A nanobody against an Ig-like domain of SYG-1

An exposed stretch of beta strands and loops, rich in serine, threonine and asparagine, is an awkward thing to bind. Its polar groups are content in water, so a binder must replace the hydrogen bonds it displaces while covering the scattered leucines and alanines. That was the problem on this Ig-like domain of the Caenorhabditis elegans synaptogenesis protein SYG-1. Every structure and binding effect described here was computed, and none was measured.

Target: PQINLTVASKLPLRENGSALLACNVNAKPLDNVKISWYKGNQKLRETGDTLTFETLKMEDHNRDIFCEATNEIGTTRGSIKLN

Starting nanobody: QVQLVESGGGLVQAGGSLTLSCVASGRYFSEYSFGWFRQAPGKEREFVAAISSDGSETNYADSVKGRFTISRDDAKNTVYLQMNSLKPEETAVYYCAAGINFERIVRKGVNGYWGQGTQVTVSS

Predicted structure:
């Protein structure tokens, strides 16, 4: 799969603000793609194609966020750094 | 993170009309594309209609074109499915789905969010 991981919400990111990340997956077939999210090495519970931060904190600054997409062909990872 | 709740289902006579609603929770409604799907007993879930995040694109299954209309009201965080000229074979549970990618919704479904469904029964 191909991934484009972006901040879909308005920039710039602000402490105590919110953010929406979008994991745009291009894969054939489009069905049977599984999505996983990571904050650093920590796997998150979210399995949809977006990740919402309701309240951004100072510890989120410069944190690496990953979106992994897996199908029968393989696994691809997209990454973004929050600032 | 987005939660979807469908409503508006019920019993309707063949040839009648019904409007389904899907209310989405969360602050980023305008970023999502939405779709309606349906599943009759013993059948696979099938695509009915989809609308893009900005509302500029819609897509319909051939079986419903001209009779069903999908729309969105971003002020109310609600997606609608207007169903006219209903047929008995359209009896099914109707599901609302949300995702960031319009093409994924239209083609085969979504890596996203689903409601619990609302029953539509069309009597002859």
């Amino acid at each position: 799969p191909q991934i484009n991981l972006t901040v879909a919400s308005k920039l710039p990111l602000r402490e105590n603000g919110s953010a929406l990340l979008a994991c745009n997956v291009n894969a054939k077939p489009l069905d049977n793609v599984k999505i996983s999210w990571y904050k650093g090495n920590q796997k998150l519970r979210e399995t949809g194609d977006t990740l919402t931060f309701e309240t951004l904190k100072m510890e989120d600054h410069n944190r690496d966020i990953f979106c992994e997409a897996t199908n029968e062909i393989g696994t691809t990872r997209g990454s973004i750094k929050l600032n | 993170q987005v939660q979807l709740v469908e409503s508006g289902g019920g019993l309707v006579q063949a040839g009648g009309s019904l409007t389904l609603s899907c209310v989405a929770s969360g602050r980023y409604f305008s970023e999502y594309s939405f779709g309606w799907f349906r599943q009759a007993p013993g059948k696979e879930r099938e695509f009915v209609a989809a609308i893009s995040s900005d509302g500029s694109e819609t897509n319909y299954a051939d079986s419903v074109k001209g009779r069903f209309t999908i729309s969105r009201d971003d002020a109310k965080n609600t997606v609608y499915l207007q169903m006219n000229s209903l047929k008995p074979e359209e009896t099914a549970v109707y599901y609302c789905a949300a995702g960031i990618n319009f093409e994924r919704i239209v083609r085969k479904g979504v890596n996203g969010y689903w409601g619990q469904g609302t029953q539509v029964t069309v009597s002859s």

Numbering runs sequentially along each chain, without an antibody scheme. The nanobody approached with its N-terminus, CDR1 and CDR3. All mutations were in the nanobody, each set made on the parent, the best design up to that point.

Round 1 tried R27M/Y113A. In CDR1, R27 lay against target S18 and formed a salt bridge with E54; in CDR3, Y113 hydrogen-bonded to target E46 and T50. Relative to the parent, the pair greatly weakened the predicted association. No reliable pose emerged, plausibly because neither replacement could supply those polar bonds.

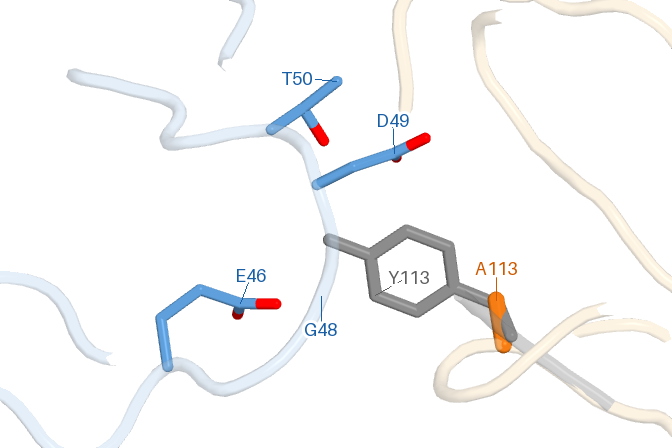
Y113A laid onto the parent's pose near target E46, G48 and T50, with the old side chain gray, the new one orange and target residues blue. In every panel, a dashed line is a polar contact in that particular model; only those that persist from model to model count as bonds in the text.

Round 2 made G99D/N101F in CDR3, where both residues grazed target D49, and N101 also N24 and V25. The computed verdict was much reduced binding, with no trustworthy placement. An aspartate beside target D49 could be repelled, and the phenyl ring may have crowded a polar edge.

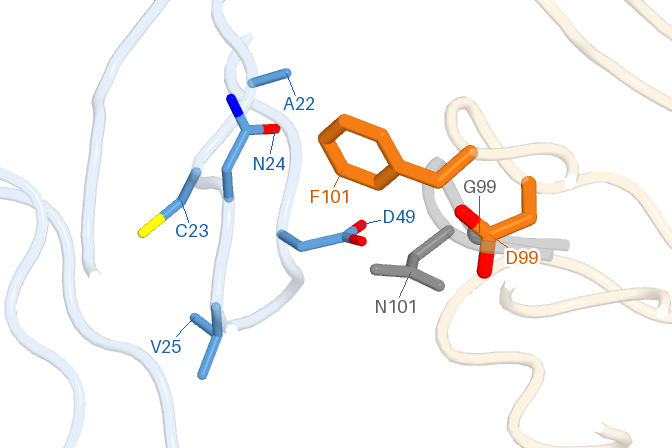
G99D and N101F near target N24, V25 and D49.

In round 3, R27L/R104L replaced the arginine paired with target E54 and a CDR3 arginine that touched target L30 and hydrogen-bonded to its backbone. The modelled complex seemed far more loosely bound and had no settled geometry. Leucine can imitate an arginine's greasy stem, but not its charged, hydrogen-donating tip.

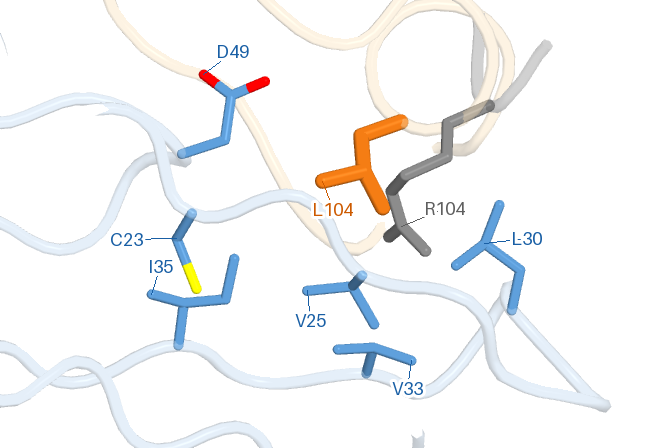
R104L near target V25, L30 and V33.

Round 4 combined Y32T/R107F/G112Q. Y32 in CDR1 rested on target T50 and hydrogen-bonded to it, while in CDR3 R107 leaned on target L30 and G112 skimmed G48. The prediction was severely impaired binding, with an uncertain pose. Threonine probably lacked the tyrosine's reach, though any of the three could have been responsible.

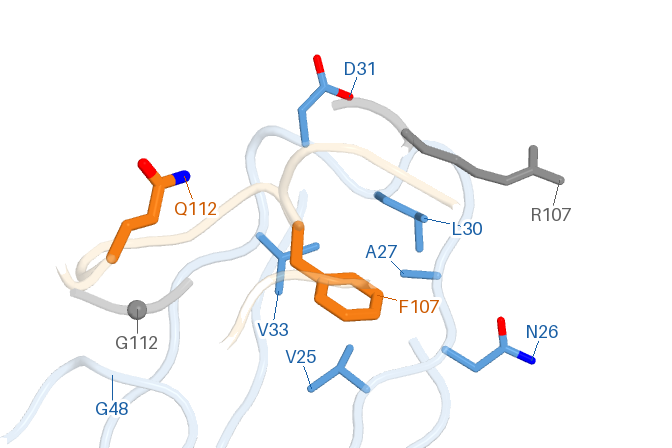
R107F and G112Q laid onto the parent's pose near target L30, D31 and G48.

Round 5 tested Y28L/R104T. Y28 in CDR1 nestled among target S9, S18, A19, L20 and T52, hydrogen-bonding to S18 and the A19 backbone; R104 held the target L30 backbone. Predicted binding was weaker, and the nanobody could not be placed with confidence. Both replacements were likely too short to reach the old partners.

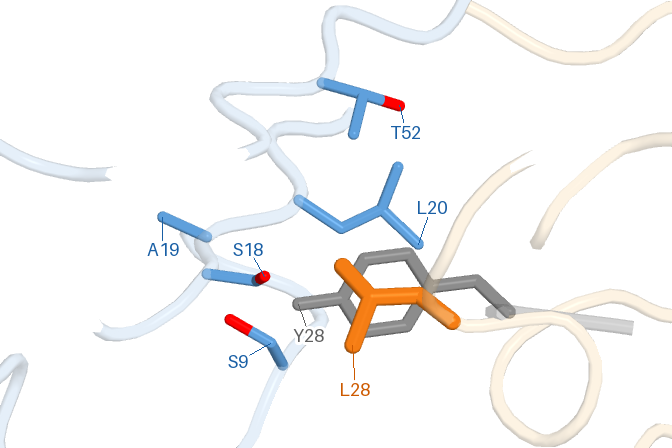
Y28L among target S9, S18, A19, L20 and T52.

Round 6, Y28F/Y32F, removed just the hydroxyls of the tyrosines bonded to target S18, A19 and T50. The change was computed to be detrimental and left the pose in doubt. Since both rings remained, at least one hydroxyl apparently mattered.

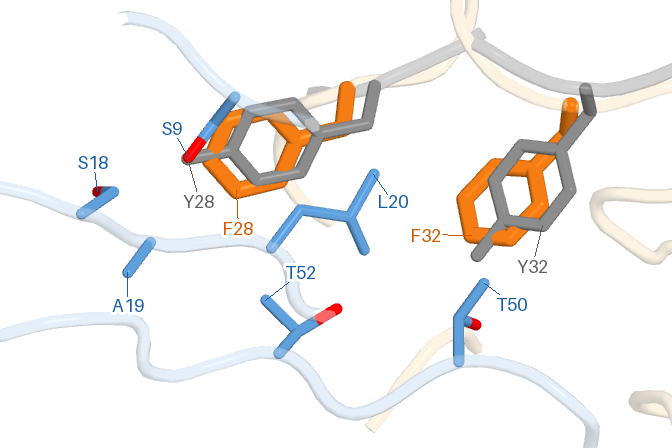
Y28F and Y32F near target S18, A19, L20 and T50.

Round 7 introduced Y32N/I100H. Both old residues touched target T50, and I100 in CDR3 also covered A22 and D49, bonding to the latter through its backbone. The predicted association weakened sharply, without a dependable structure. Asparagine may have fallen short of target T50, and histidine may have fitted an aliphatic site poorly.

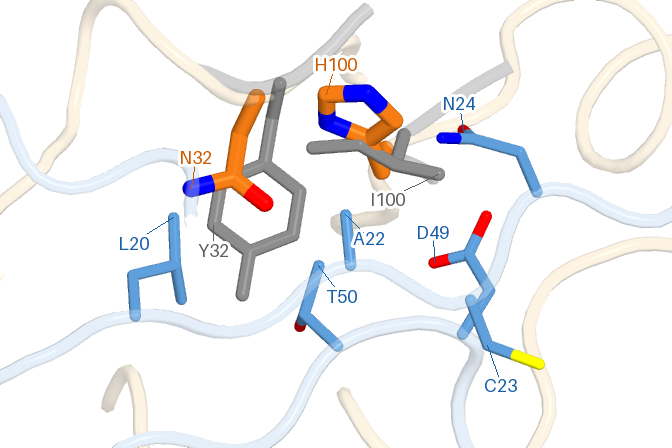
I100H and Y32N near target A22, D49 and T50.

In round 8, R27F/Y28R/R107L altered the residues contacting target E54, the S18–L20 stretch and L30, respectively. The modelled verdict was a large loss of binding, and no convincing pose was found. Shifting the positive charge one position along CDR1 apparently did not make up for losing the salt bridge and tyrosine.

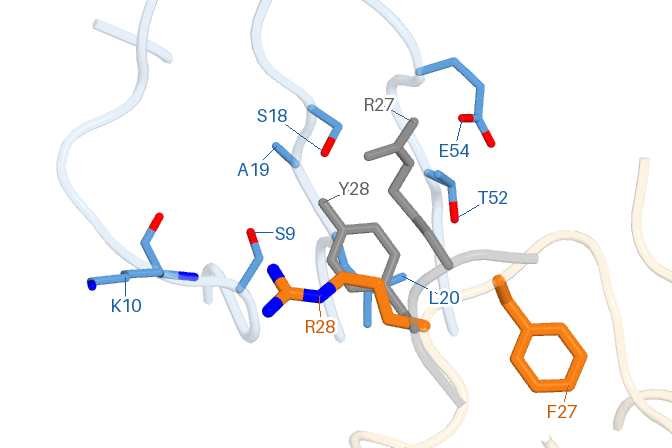
Y28R and R27F laid onto the parent's pose near target S18, L20 and E54.

Round 9 paired Y32S/G112N, at the contact with target T50 and the light brush with G48. The predicted complex seemed much looser, its arrangement unresolved. Serine kept a hydroxyl but held it far closer to the backbone, and losing the glycine may have strained CDR3.

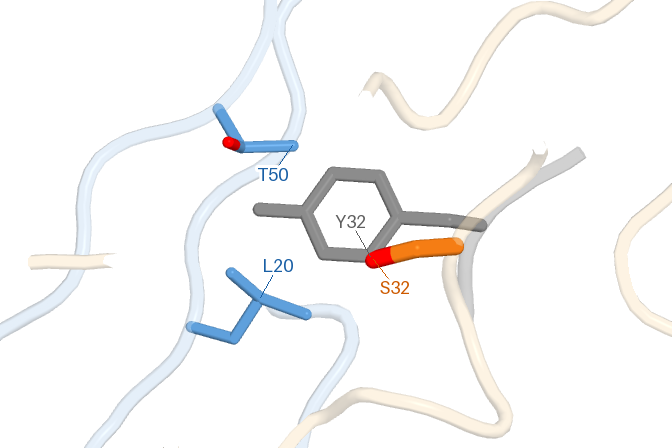
Y32S near target L20 and T50.

Round 10 made R107S/G109H in CDR3. R107 had leaned on target L30, whereas G109 had no persistent partner. In the model, the pair appeared to enhance binding, and it became the parent. S107 only grazed target L30, but H109 now lay against D31. Nanobody E31 gained target A8, I100 gained N24, and Q1 traded a hydrogen bond to T52 for one to T50. The histidine probably supplied useful surface, although the serine may also have helped the loop settle.

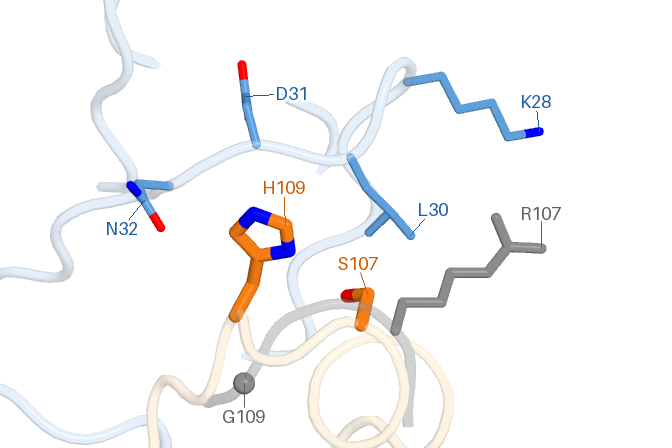
G109H and R107S near target L30, D31 and N32.

Round 11 tried R27G/G112Y. In this parent, R27 hydrogen-bonded to target S18, and G112 sat lightly by G48 and D49. Predicted binding was far weaker. Neither new residue kept a lasting contact, and the recent gains at target A8 and N24 vanished. The tyrosine seemed to add bulk without finding a partner, while glycine gave up the hold on S18.

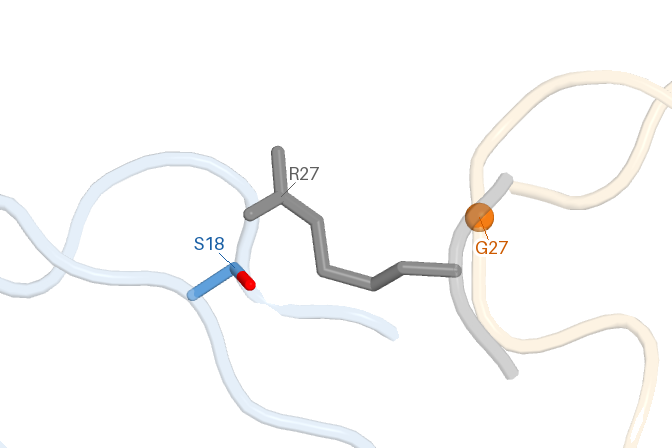
R27G beside target S18.

Round 12 tested R104S/Y113R. R104 now touched target L30 and V33 and bonded to the D31 backbone; Y113 still bridged target E46 and T50. The variant was judged detrimental to computed binding. S104 lost touch with the target, and R113 formed a salt bridge with E46 but abandoned G48 and T50. The new ion pair apparently could not repay those losses.

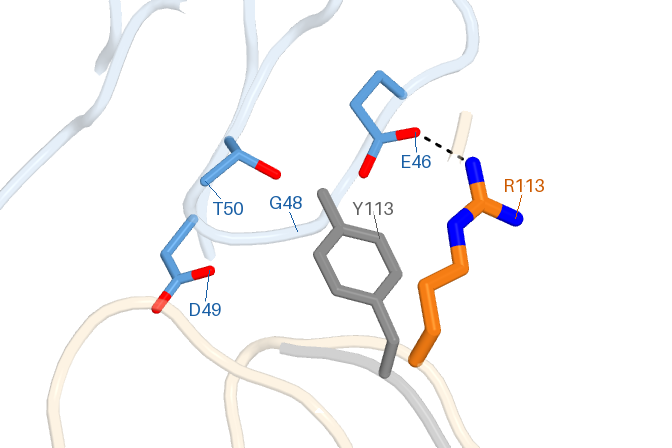
Y113R near target E46, G48 and T50.

Round 13 combined S56R/I100V/N111T. S56 in CDR2 was away from the interface, and I100 covered target A22, N24, D49 and T50. N111 in CDR3 touched target I35, bonded to the V33 backbone and paired backbone to backbone with D49. Together the mutations strengthened the predicted association and were carried forward. R56 remained unengaged, and V100 gave up only target T50. T111 exchanged the V33 bond for an additional one to D49, while nanobody N101 and R104 gained hydrogen bonds to target N26 and the V25 backbone. Compact beta-branched residues may have seated CDR3 better, though none was tested alone.

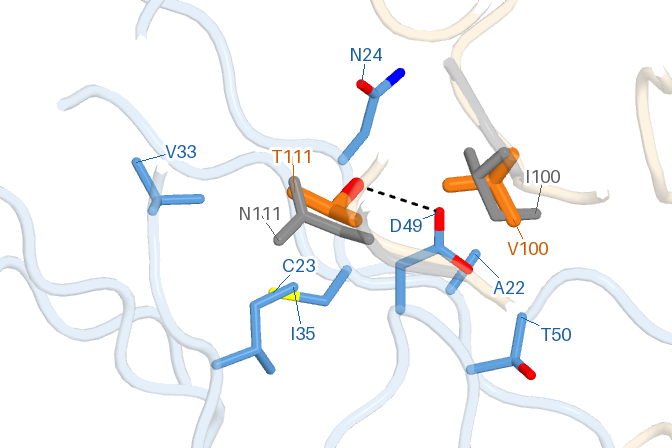
I100V and N111T near target A22, N24, I35 and D49.

In round 14, Y32L/T111N changed the tyrosine at target T50 and the threonine at I35 and D49. The computed verdict was greatly reduced binding. The pose shifted, leaving L32 just brushing target L20 and T50, and N111 only G48. Asparagine had been tolerated at 111 in earlier parents, so the lost tyrosine was the likelier cause.

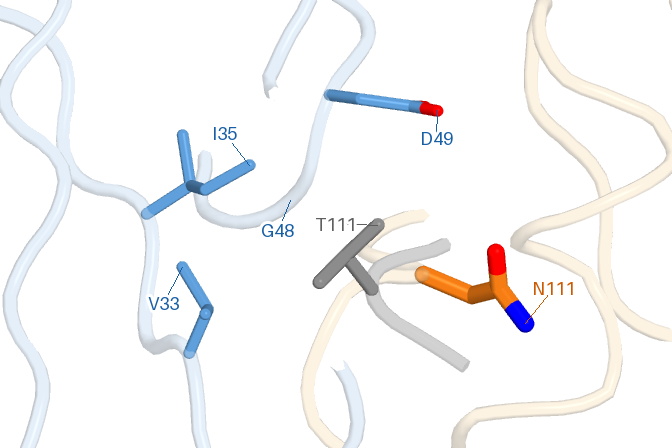
T111N near target I35, G48 and D49.

Round 15 made S33N/K108G. S33 in CDR1 had no regular partner, and K108 in CDR3 skimmed target N32. The modelled complex seemed more tightly bound, making this the new parent. Contacts at both positions were essentially unchanged, although nanobody E103 now met target L30. The mutated residues' own contacts did not explain the gain; a change in loop shape was possible.

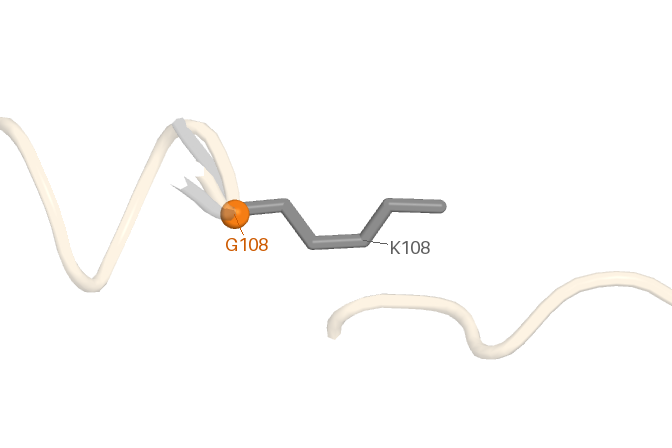
K108G, with no target residue close enough to be drawn.

Round 16 tried Y28I/T111R, replacing the tyrosine bonded to target S18 and A19 and the threonine at I35 and D49. The pair appeared to impair predicted binding severely and gave no credible pose. Isoleucine could not offer the tyrosine's hydrogen bonds, and arginine, despite the nearby acid, may have been too large for the backbone pairing.

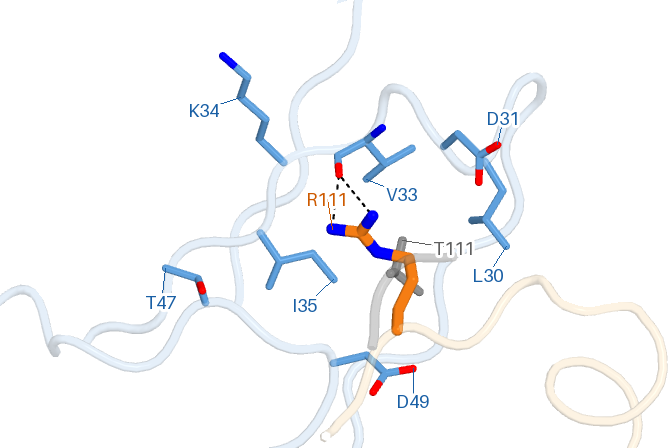
T111R near target V33, I35 and D49.

Round 17 introduced G99F/R104M. G99 grazed target D49, while R104 lay along V25 and L30 and bonded to the V25 and D31 backbones. Predicted binding was much weaker and the placement unreliable. Methionine offered length without hydrogen-bond donors, and position 99 may have had no room for a side chain.

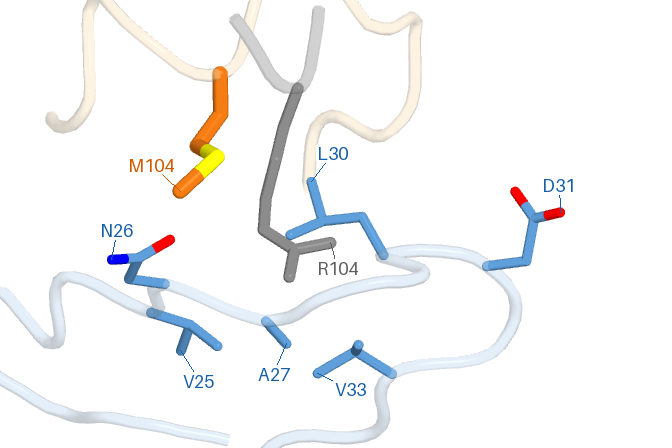
R104M near target V25, L30 and D31.

In round 18, E103L/R104D changed neighbouring residues that both touched target L30. The variant was computed to be strongly detrimental, with no well-defined pose. Aspartate could not donate to backbone carbonyls and put negative charge near target D31, which probably outweighed any hydrophobic benefit from leucine.

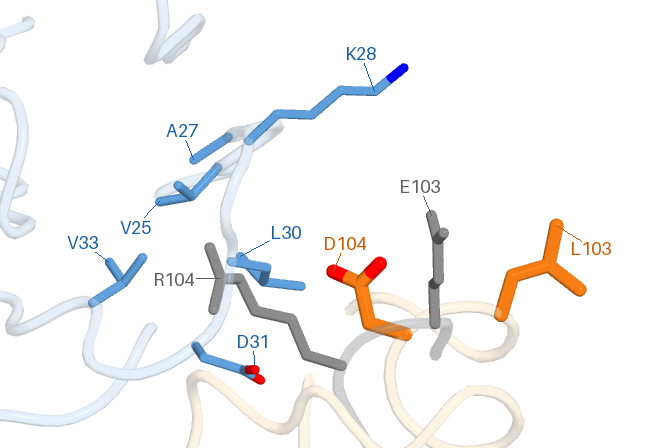
R104D and E103L near target V25, L30 and D31.

Round 19 tested Y28F/S107V/T111H. Y28 bonded to target S18 and A19, S107 grazed L30, and T111 engaged I35 and D49. Relative to the parent, the predicted association weakened greatly. F28 kept the ring contacts without the hydrogen bonds, V107 touched target P29, and H111 retained the backbone pairing but lost the extra bond to D49. Nanobody N101 also released target N26. Preserved packing apparently could not compensate for the missing polar bonds.

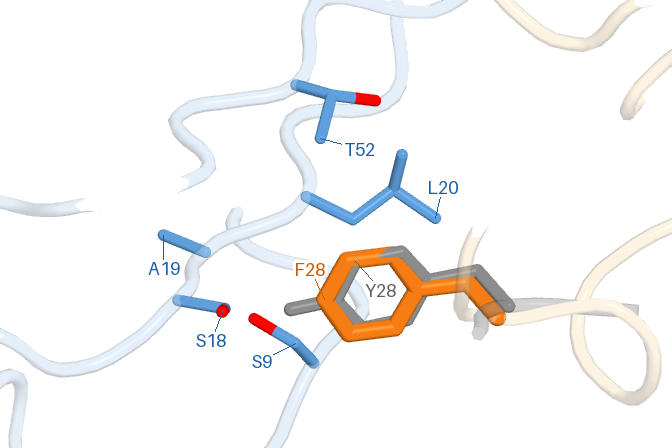
Y28F among target S9, S18, A19, L20 and T52.

The best design was therefore that of round 15, carrying S33N/S56R/I100V/R107S/K108G/G109H/N111T. It was predicted to bind far better than the start, with a confidently modelled interface.

Final nanobody: QVQLVESGGGLVQAGGSLTLSCVASGRYFSEYNFGWFRQAPGKEREFVAAISSDGRETNYADSVKGRFTISRDDAKNTVYLQMNSLKPEETAVYYCAAGVNFERIVSGHVTGYWGQGTQVTVSS

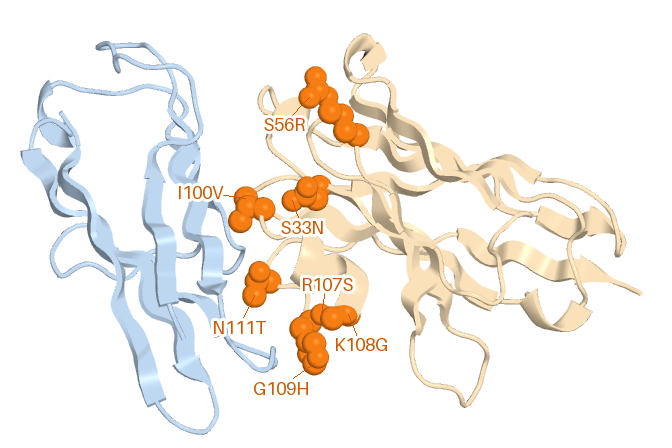
The final complex, with the target pale blue, the nanobody pale orange and side chains differing from the start as orange spheres.

For this target, the predictions favored side chains that both cover surface and make a hydrogen bond. On the nanobody, that meant tyrosine at 28 for target S18–L20, tyrosines at 32 and 113 around target T50 and E46, arginine at 27 for target S18 and E54, and arginine at 104 for the backbone around target V25 and D31. Near target D49 they favored compact V100 and T111 with their backbone bonds intact, and N101 alongside to meet target N24 and N26. At the target's L30–N32 loop, they favored H109 with small neighbours at 107 and 108.

The changes to avoid were stripping hydroxyls from those tyrosines, shortening them, replacing those arginines with hydrophobic or small residues, filling in G99 or G112, and bringing acids close to target D31 or D49. Because the mutations always came in groups, these preferences rest on recurring patterns, and no single substitution was tested in isolation.